# A nanobody against an archaeal RNA methyltransferase

The starting design was a 116-residue nanobody set against a putative archaeal ribosomal RNA large subunit methyltransferase H. Every structure and effect described here was computed, with the interface judged from predictions rather than experiments.

Target sequence: MIKIAALGKIRDPHIKAVFEEYVKRLKTSIARVEIETVKDGKRLLKRLKKEDLVVVLDREGSCLSSVELAGFIREHMLTRDILFIIGGPEGLDEDLLKRADHRLSLSKMTFTSQMTCLILIEQLYRAFTIIKGGSYHR

Starting nanobody: QVQLQESGGGLVQAGGSLRLSCAASGNISSFDFVGWYRQAPGKEREFVAGILYGNLIYADSVKGRFTISRDNAKNTVYLQMNSLKPEDTAVYYCAARLESIRKTYWGQGTQVTVSS

Predicted starting complex, target first:
């Protein structure tokens, strides 16, 4: 199972519409994808299980190619739950950073949390098409 | 509680073939994922082949040489390994995942040794 926990809301209606389109594609491609907006990192931290593979999105994290992300997903998602955490306007809680099993970066550039959500969902869809051998990734 | 038991490992010369079996104590068709991982000495466990929601998926290193299949009546998953290479030498593990309870079951492993 893939879970996405965002510490901020998508307010822009155009970003939200594109995000929801990729959510729909993911759900038709994969049986188990969950996405939620959480109010704060302390509540999220209390709900984490030991067996969860916690991945924080952080500018200082490892920057992967789309093929490398697909390999990471294939290696872990088949036997574990993967939780991606996207920080809100106030950033990520230090206790969440300490709990994280991996820190990934989408870019050295800074993005809004809304754009980070959109980029992540598109890259997850791309990763699954790579795993299944689809033509979306070129 | 599900138990998985691998069989069919052994010693084979390069270019040879082996067929691994993984017998499940439960209904194999109920799992969201069933498949094979392997671990060579001094290396991390790596994905080999699987059936994910009915779709066959393979690691790049085994595509075209290995074929995964299942027999639901026998509750068994098979890995047909052809054109074996010394690099295929590892302990092969069967895995099955049931997403409804978020649980993964692992077999004990079977040794495959490919001599040059």
């Amino acid at each position: 199972m893939i879970k996405i926990a965002a510490l901020g809301k998508i307010r822009d209606p155009h970003i939200k519409a594109v995000f929801e389109e990729y959510v729909k594609r993911l759900k038709t491609s994969i049986a188990r994808v969950e996405i939620e907006t959480v109010k704060d990192g302390k509540r999220l931290l209390k709900r984490l299980k030991k067996e969860d593979l916690v991945v924080v999105l952080d500018r200082e994290g490892s920057c992967l190619s789309s093929v490398e992300l697909a390999g990471f997903i294939r290696e872990h998602m088949l036997t574990r739950d993967i939780l991606f955490i996207i920080g809100g306007p106030e950033g990520l809680d230090e206790d969440l950073l300490k709990r994280a099993d991996h820190r990934l970066s989408l870019s050295k550039m800074t993005f809004t949390s809304q754009m980070t959500c959109l980029i992540l969902i598109e890259q997850l869809y791309r990763a699954f098409t790579i795993i299944k051998g689809g033509s979306y990734h070129r | 509680q599900v138990q998985l038991q691998e069989s069919g490992g052994g010693l084979v010369q390069a270019g040879g073939s082996l067929r691994l079996s993984c017998a499940a104590s439960g209904n194999i068709s109920s799992f969201d994922f069933v498949g094979w991982y392997r671990q060579a000495p001094g290396k991390e466990r790596e994905f080999v082949a699987g059936i994910l929601y009915g779709n066959l998926i393979y690691a790049d290193s085994v595509k075209g040489r290995f074929t995964i299949s299942r027999d639901n009546a026998k509750n068994t998953v098979y890995l047909q390994m052809n054109s074996l290479k010394p690099e295929d030498t590892a302990v092969y593990y069967c895995a099955a995942r049931l997403e409804s309870i978020r649980k993964t079951y692992w077999g004990q492993g079977t040794q495959v040794t490919v001599s040059s």

Numbering runs sequentially along each chain, not by an antibody scheme. The nanobody sat over a target loop containing L78 and T79. Its F33, F47, L52 and I57 gathered around L78, while Y37 and W106 lay against T79. In CDR3, R97 and T104 hydrogen-bonded to the backbone of target T79, and R97 and R102 formed salt bridges with target D81.

Each candidate added mutations to the parent, the best design up to that point.

## CDR2 and CDR3 around the central loop

L52M+N55M gave a poorer predicted binder. L52 had rested against target L78, and N55 had grazed target K132. The two flexible methionines could not be placed reliably against the target, so the contacts offered no explanation.

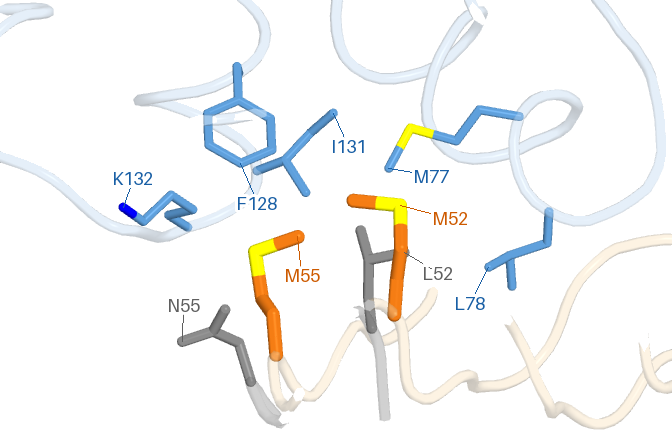
L52M+N55M near target M77, L78 and K132, with old side chains in gray, new ones in orange and target residues in blue. These views use one predicted model apiece and draw its polar contacts as dashes; the text follows the consensus of the predictions, so the two can differ.

With N55R+R102T+T104L, predicted affinity decreased sharply, and the binding mode became uncertain. The mutations removed R102's salt bridge to target D81 and the T104 hydroxyl beside target T79, and put a positive charge near target K132. Any of these could have contributed.

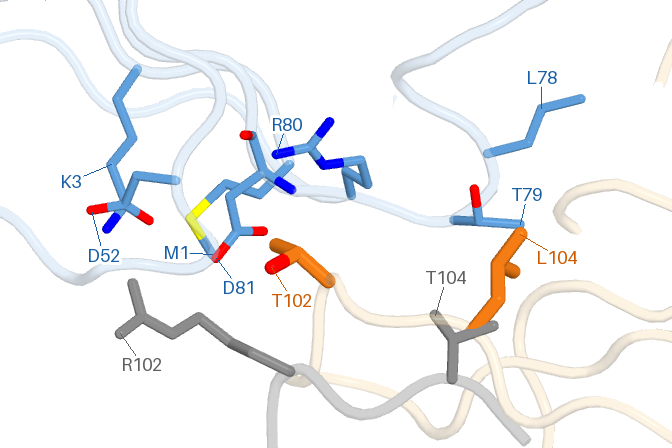
R102T and T104L, laid onto the parent's pose, near target T79, R80 and D81.

Y58L+T104A was also a much poorer predicted binder, with no dependable placement. Y58 had only brushed target R74, whereas T104 had hydrogen-bonded to the target T79 backbone. That made the alanine the likelier cause, though it was not tested alone.

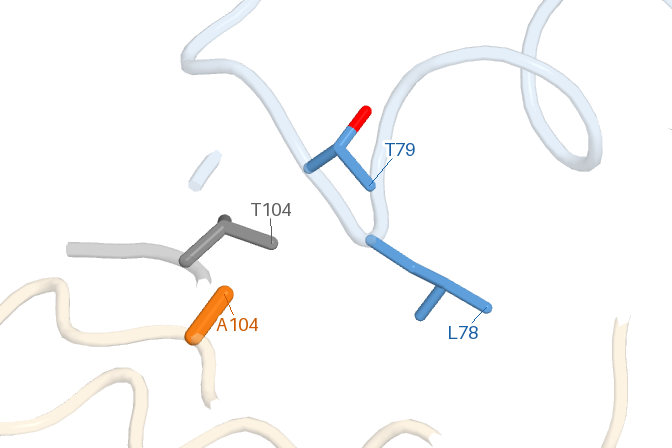
T104A beside target L78 and T79.

Predicted affinity fell steeply with L52S+R97S. Serine is too short to reproduce either leucine's contact with target L78 or arginine's reach across target T79, R80 and D81, and the model found no convincing complex.

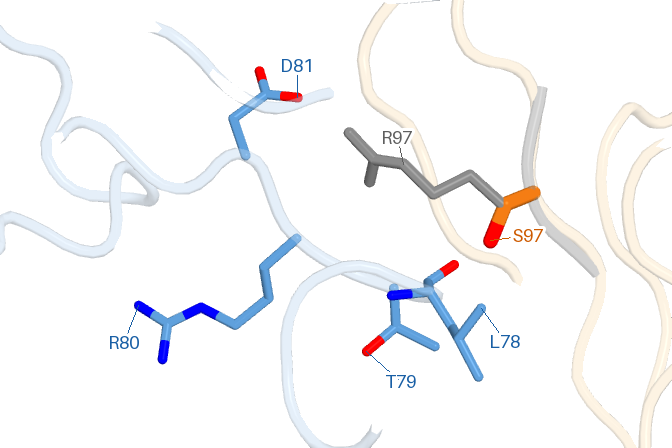
R97S, laid onto the parent's pose, near target T79, R80 and D81.

R97L alone made a far poorer predicted binder, again without a reliable pose. Leucine offers nonpolar bulk but can supply neither the hydrogen bond to the target T79 backbone nor the salt bridge to D81. Those polar interactions were probably what made arginine valuable.

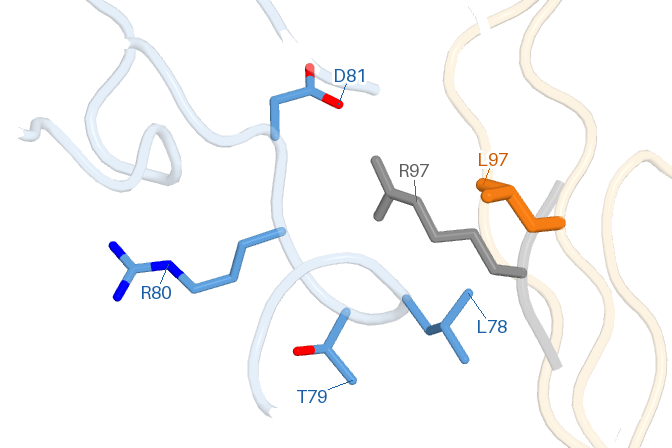
R97L next to target L78, T79, R80 and D81.

## The CDR2 tip and the charged edges

Y53E+N55Y brought a large increase in predicted affinity and became the parent. Y53 had leaned on target I30 and A31. The glutamate instead hydrogen-bonded to target T28 and the backbone of S29 and I30, and formed a salt bridge with K132. Y55 lay against that same lysine, which asparagine had hardly reached. Together they seemed to secure this edge, even though binder R97 lost its backbone hydrogen bond.

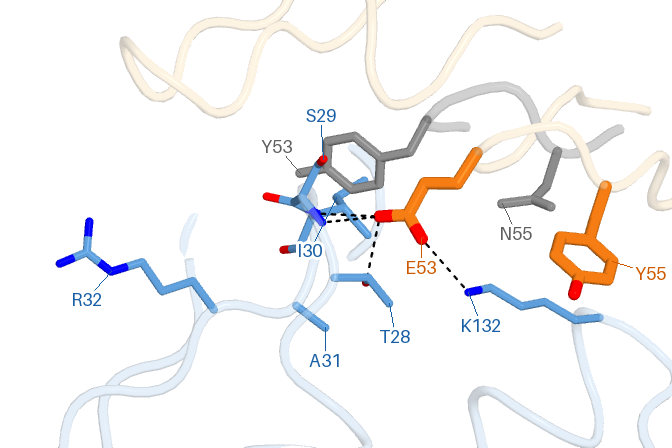
Y53E+N55Y among target T28, S29, I30 and K132.

On this parent, R102Y decreased predicted affinity greatly. R102 had touched target M1 and paired with D81, despite lying near the positive K3 and K49. Tyrosine yielded no trustworthy pose; perhaps its rigid ring fitted this charged edge badly.

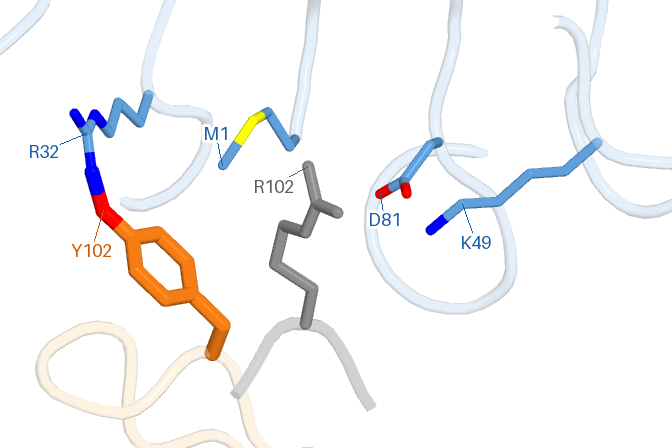
R102Y near target M1, K49 and D81.

F33D+E53K+R102S was a better predicted binder and was carried forward. The pose shifted. D33 kept phenylalanine's contact with target L78 but not T79, and K53 traded glutamate's polar network for contacts with target I30 and R32, despite sharing the latter's charge. S102 hydrogen-bonded to target D81 without bringing a positive charge near K3 and K49. Binder D32 also gained a salt bridge to target R32. No single mutation could be credited.

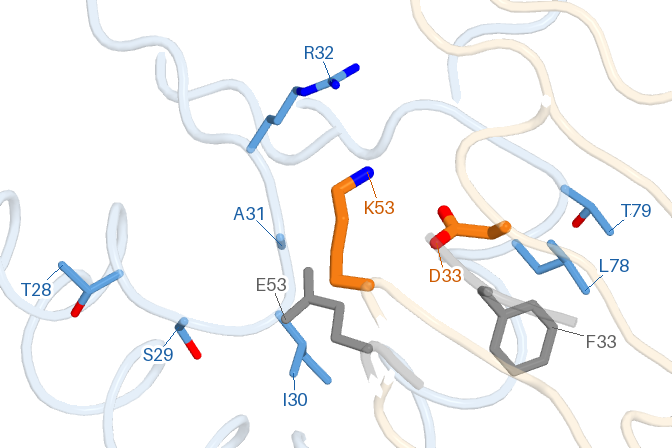
E53K and F33D with target I30, R32, L78 and T79.

Reversing two of those mutations, D33F+S102R, caused a large decrease in predicted affinity. F33 regained target T79, and R102 formed salt bridges with target D52 and D81. However, the arginine was back beside target K3 and K49, and binder D32 lost its pairing with target R32. The new salt bridges apparently could not make up the cost.

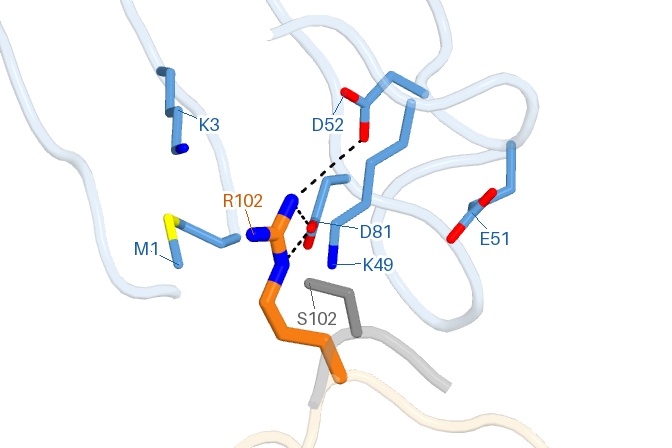
S102R among target K3, K49, D52 and D81.

## The rim of the interface

K53Y+A95I left predicted affinity essentially unchanged, so the parent stayed. Tyrosine kept the contacts with target I30 and R32, added M77 and removed a like-charge pairing, all without a net gain. Isoleucine, like the alanine before it, only skimmed target L78.

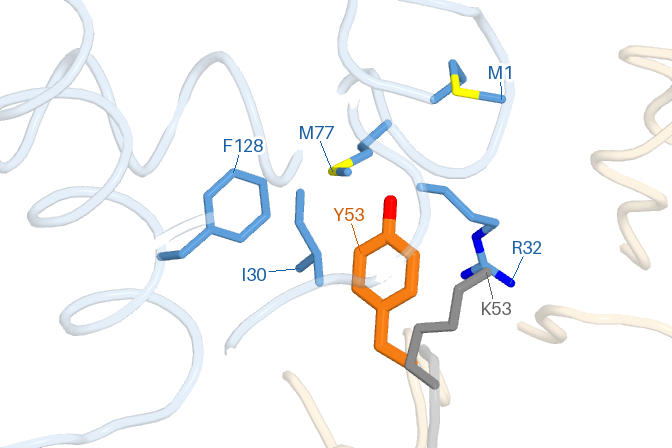
K53Y beside target I30, R32 and M77.

L52M+Y58D+A59D was neither a better nor a poorer predicted binder. Methionine covered target M77 and L78 as leucine had. The aspartates stayed at the fringe of target R74 without pairing with it, while binder D60 lost its salt bridge to that arginine. Placing acids near a positive residue did not ensure an interaction.

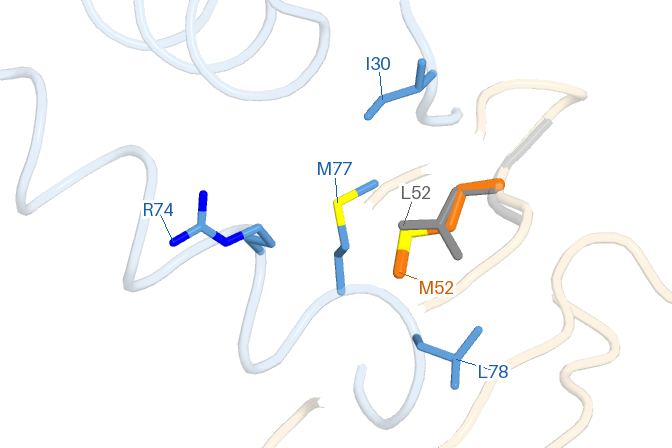
L52M with target I30, R74, M77 and L78.

Predicted affinity also held level with A59G+E99D+T104H. G59 lost a marginal contact with target R74, and D99 exchanged a hydrogen bond to the target M1 backbone for a salt bridge with R32. H104 gave up threonine's backbone hydrogen bond, which in this parent went to target L78, but spread across L78 to D81. Broader contact may have offset the lost bond.

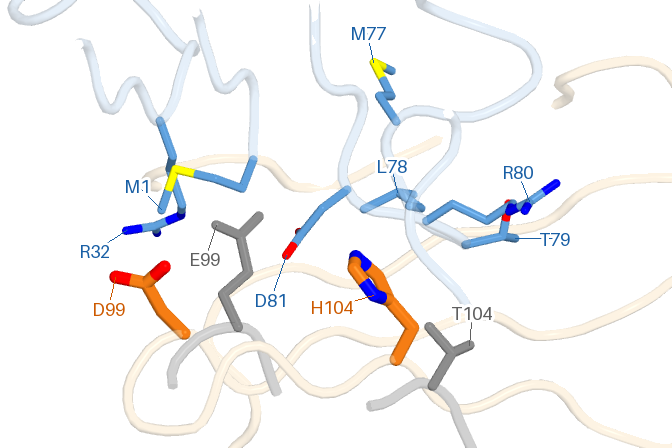
T104H and E99D near target M1, R32 and the loop from L78 to D81.

G35D+Y55G produced a much poorer predicted binder whose position on the target was unclear. Glycine removed the ring that had covered target I30 and K132, while aspartate put a charge into a possibly cramped spot near the nonpolar target L78. Either could have been responsible.

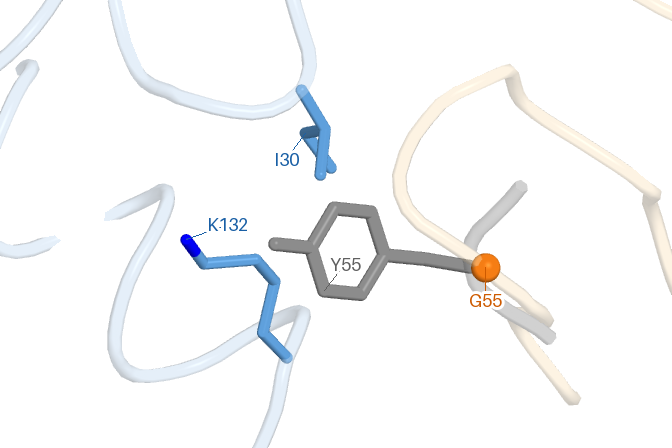
Y55G, laid onto the parent's pose, near target I30 and K132.

K53Y+L98Y made no appreciable difference to predicted affinity. Y53 again added target M77 to lysine's contacts with I30 and R32, and this time hydrogen-bonded to the M1 backbone. Neither residue at binder position 98 engaged the target consistently. Position 53 thus seemed to accept lysine and tyrosine about equally.

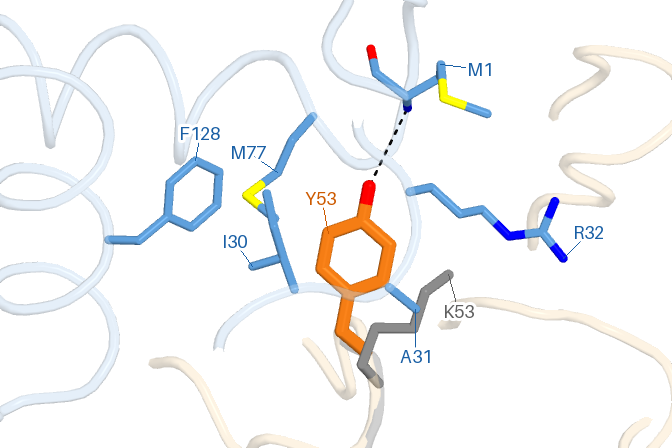
K53Y near target M1, I30, R32 and M77.

## The patch between target R32 and L78

L52R was about as good a predicted binder as the parent and was not kept. Arginine retained target L78 and reached I30, hydrogen-bonding to its backbone, but let go of M77. Binder D32 also lost its salt bridge to target R32, so gains and losses may have cancelled.

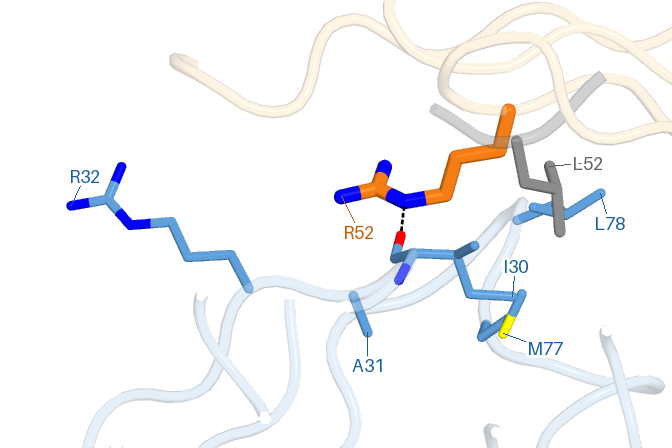
L52R between target I30, M77 and L78.

With L52Y, predicted affinity increased, and this candidate became the parent. Tyrosine preserved leucine's contacts with target M77 and L78 while extending to I30 and R32. Binder D33 took over from D32 as the salt-bridge partner of target R32. The broad ring probably helped by spanning both stretches of the target without giving up either.

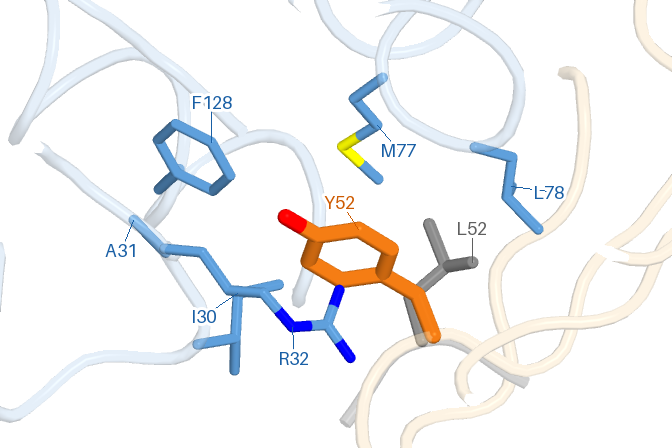
L52Y among target I30, R32, M77 and L78.

D33F, now on its own, gave a poorer predicted binder. Phenylalanine touched both target L78 and T79, but the aspartate's salt bridge to target R32 was gone, and binder K53 and E99 no longer rested against that arginine. Charge pairing appeared to be worth more here than extra nonpolar contact.

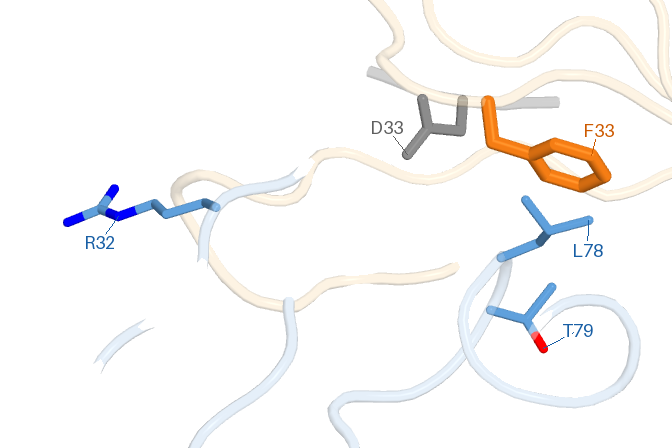
D33F near target R32, L78 and T79.

K53H+R97L decreased predicted affinity substantially and left no credible pose. K53 had lain against target I30 and R32, while R97 had linked the target T79 backbone with D81. R97L had already been damaging alone in the starting design, so it could account for this result, leaving histidine's effect unknown.

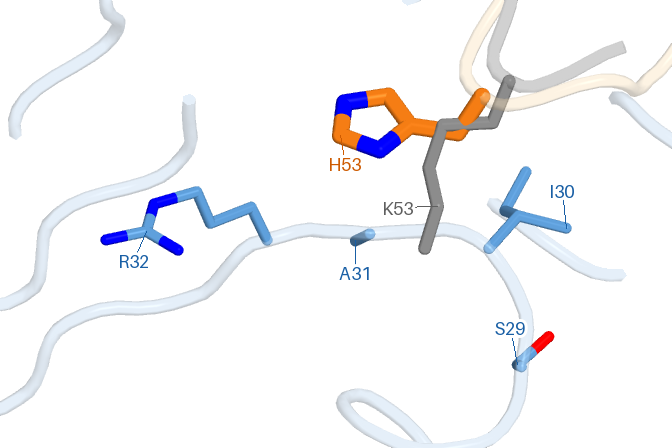
K53H beside target S29, I30, A31 and R32.

## The interface as a whole

The best design overall was the L52Y candidate, which differed from the start by F33D+L52Y+Y53K+N55Y+R102S. It was a far better predicted binder than the starting nanobody, with a confidently modelled interface.

Final nanobody: QVQLQESGGGLVQAGGSLRLSCAASGNISSFDDVGWYRQAPGKEREFVAGIYKGYLIYADSVKGRFTISRDNAKNTVYLQMNSLKPEDTAVYYCAARLESISKTYWGQGTQVTVSS

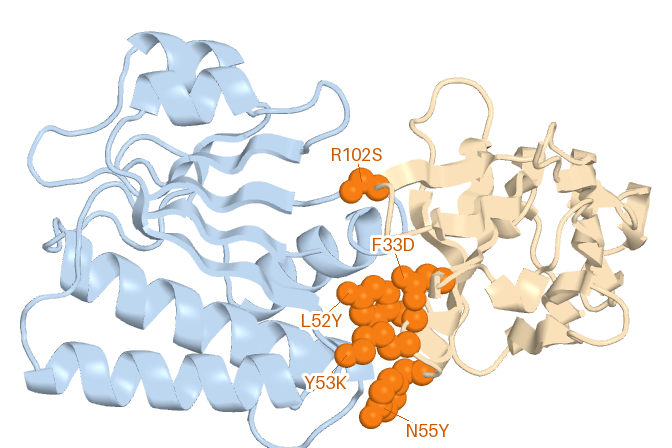
The final complex, with the target in pale blue, the binder in pale orange and side chains that differ from the start as orange spheres.

The predictions favored a binder that grips the target's loop from M77 to D81 and reaches across to I30 and R32. Binder R97 was the clearest anchor, its long, positive side chain engaging both the T79 backbone and D81. Binder Y37, T104 and W106 surrounded target T79, while F47, I57 and D60 met target R74.

In CDR2, the models preferred tyrosine at position 52 to span the two stretches of target. The best design also had a ring at 55 against target I30, and lysine and tyrosine fared similarly at 53. Target R32 was best met by an acid at binder position 33, and a small, neutral hydrogen-bonding residue at 102 appeared to suit the mixed charges around target D81.

The predictions argued against replacing R97, restoring phenylalanine at 33, or putting tyrosine at 102. Less certainly, because other mutations came along, they disfavored returning to arginine at 102, nonpolar residues at 104, aspartate at 35 and glycine at 55. Mutations at peripheral positions 58, 59, 95 and 98 showed no predicted benefit.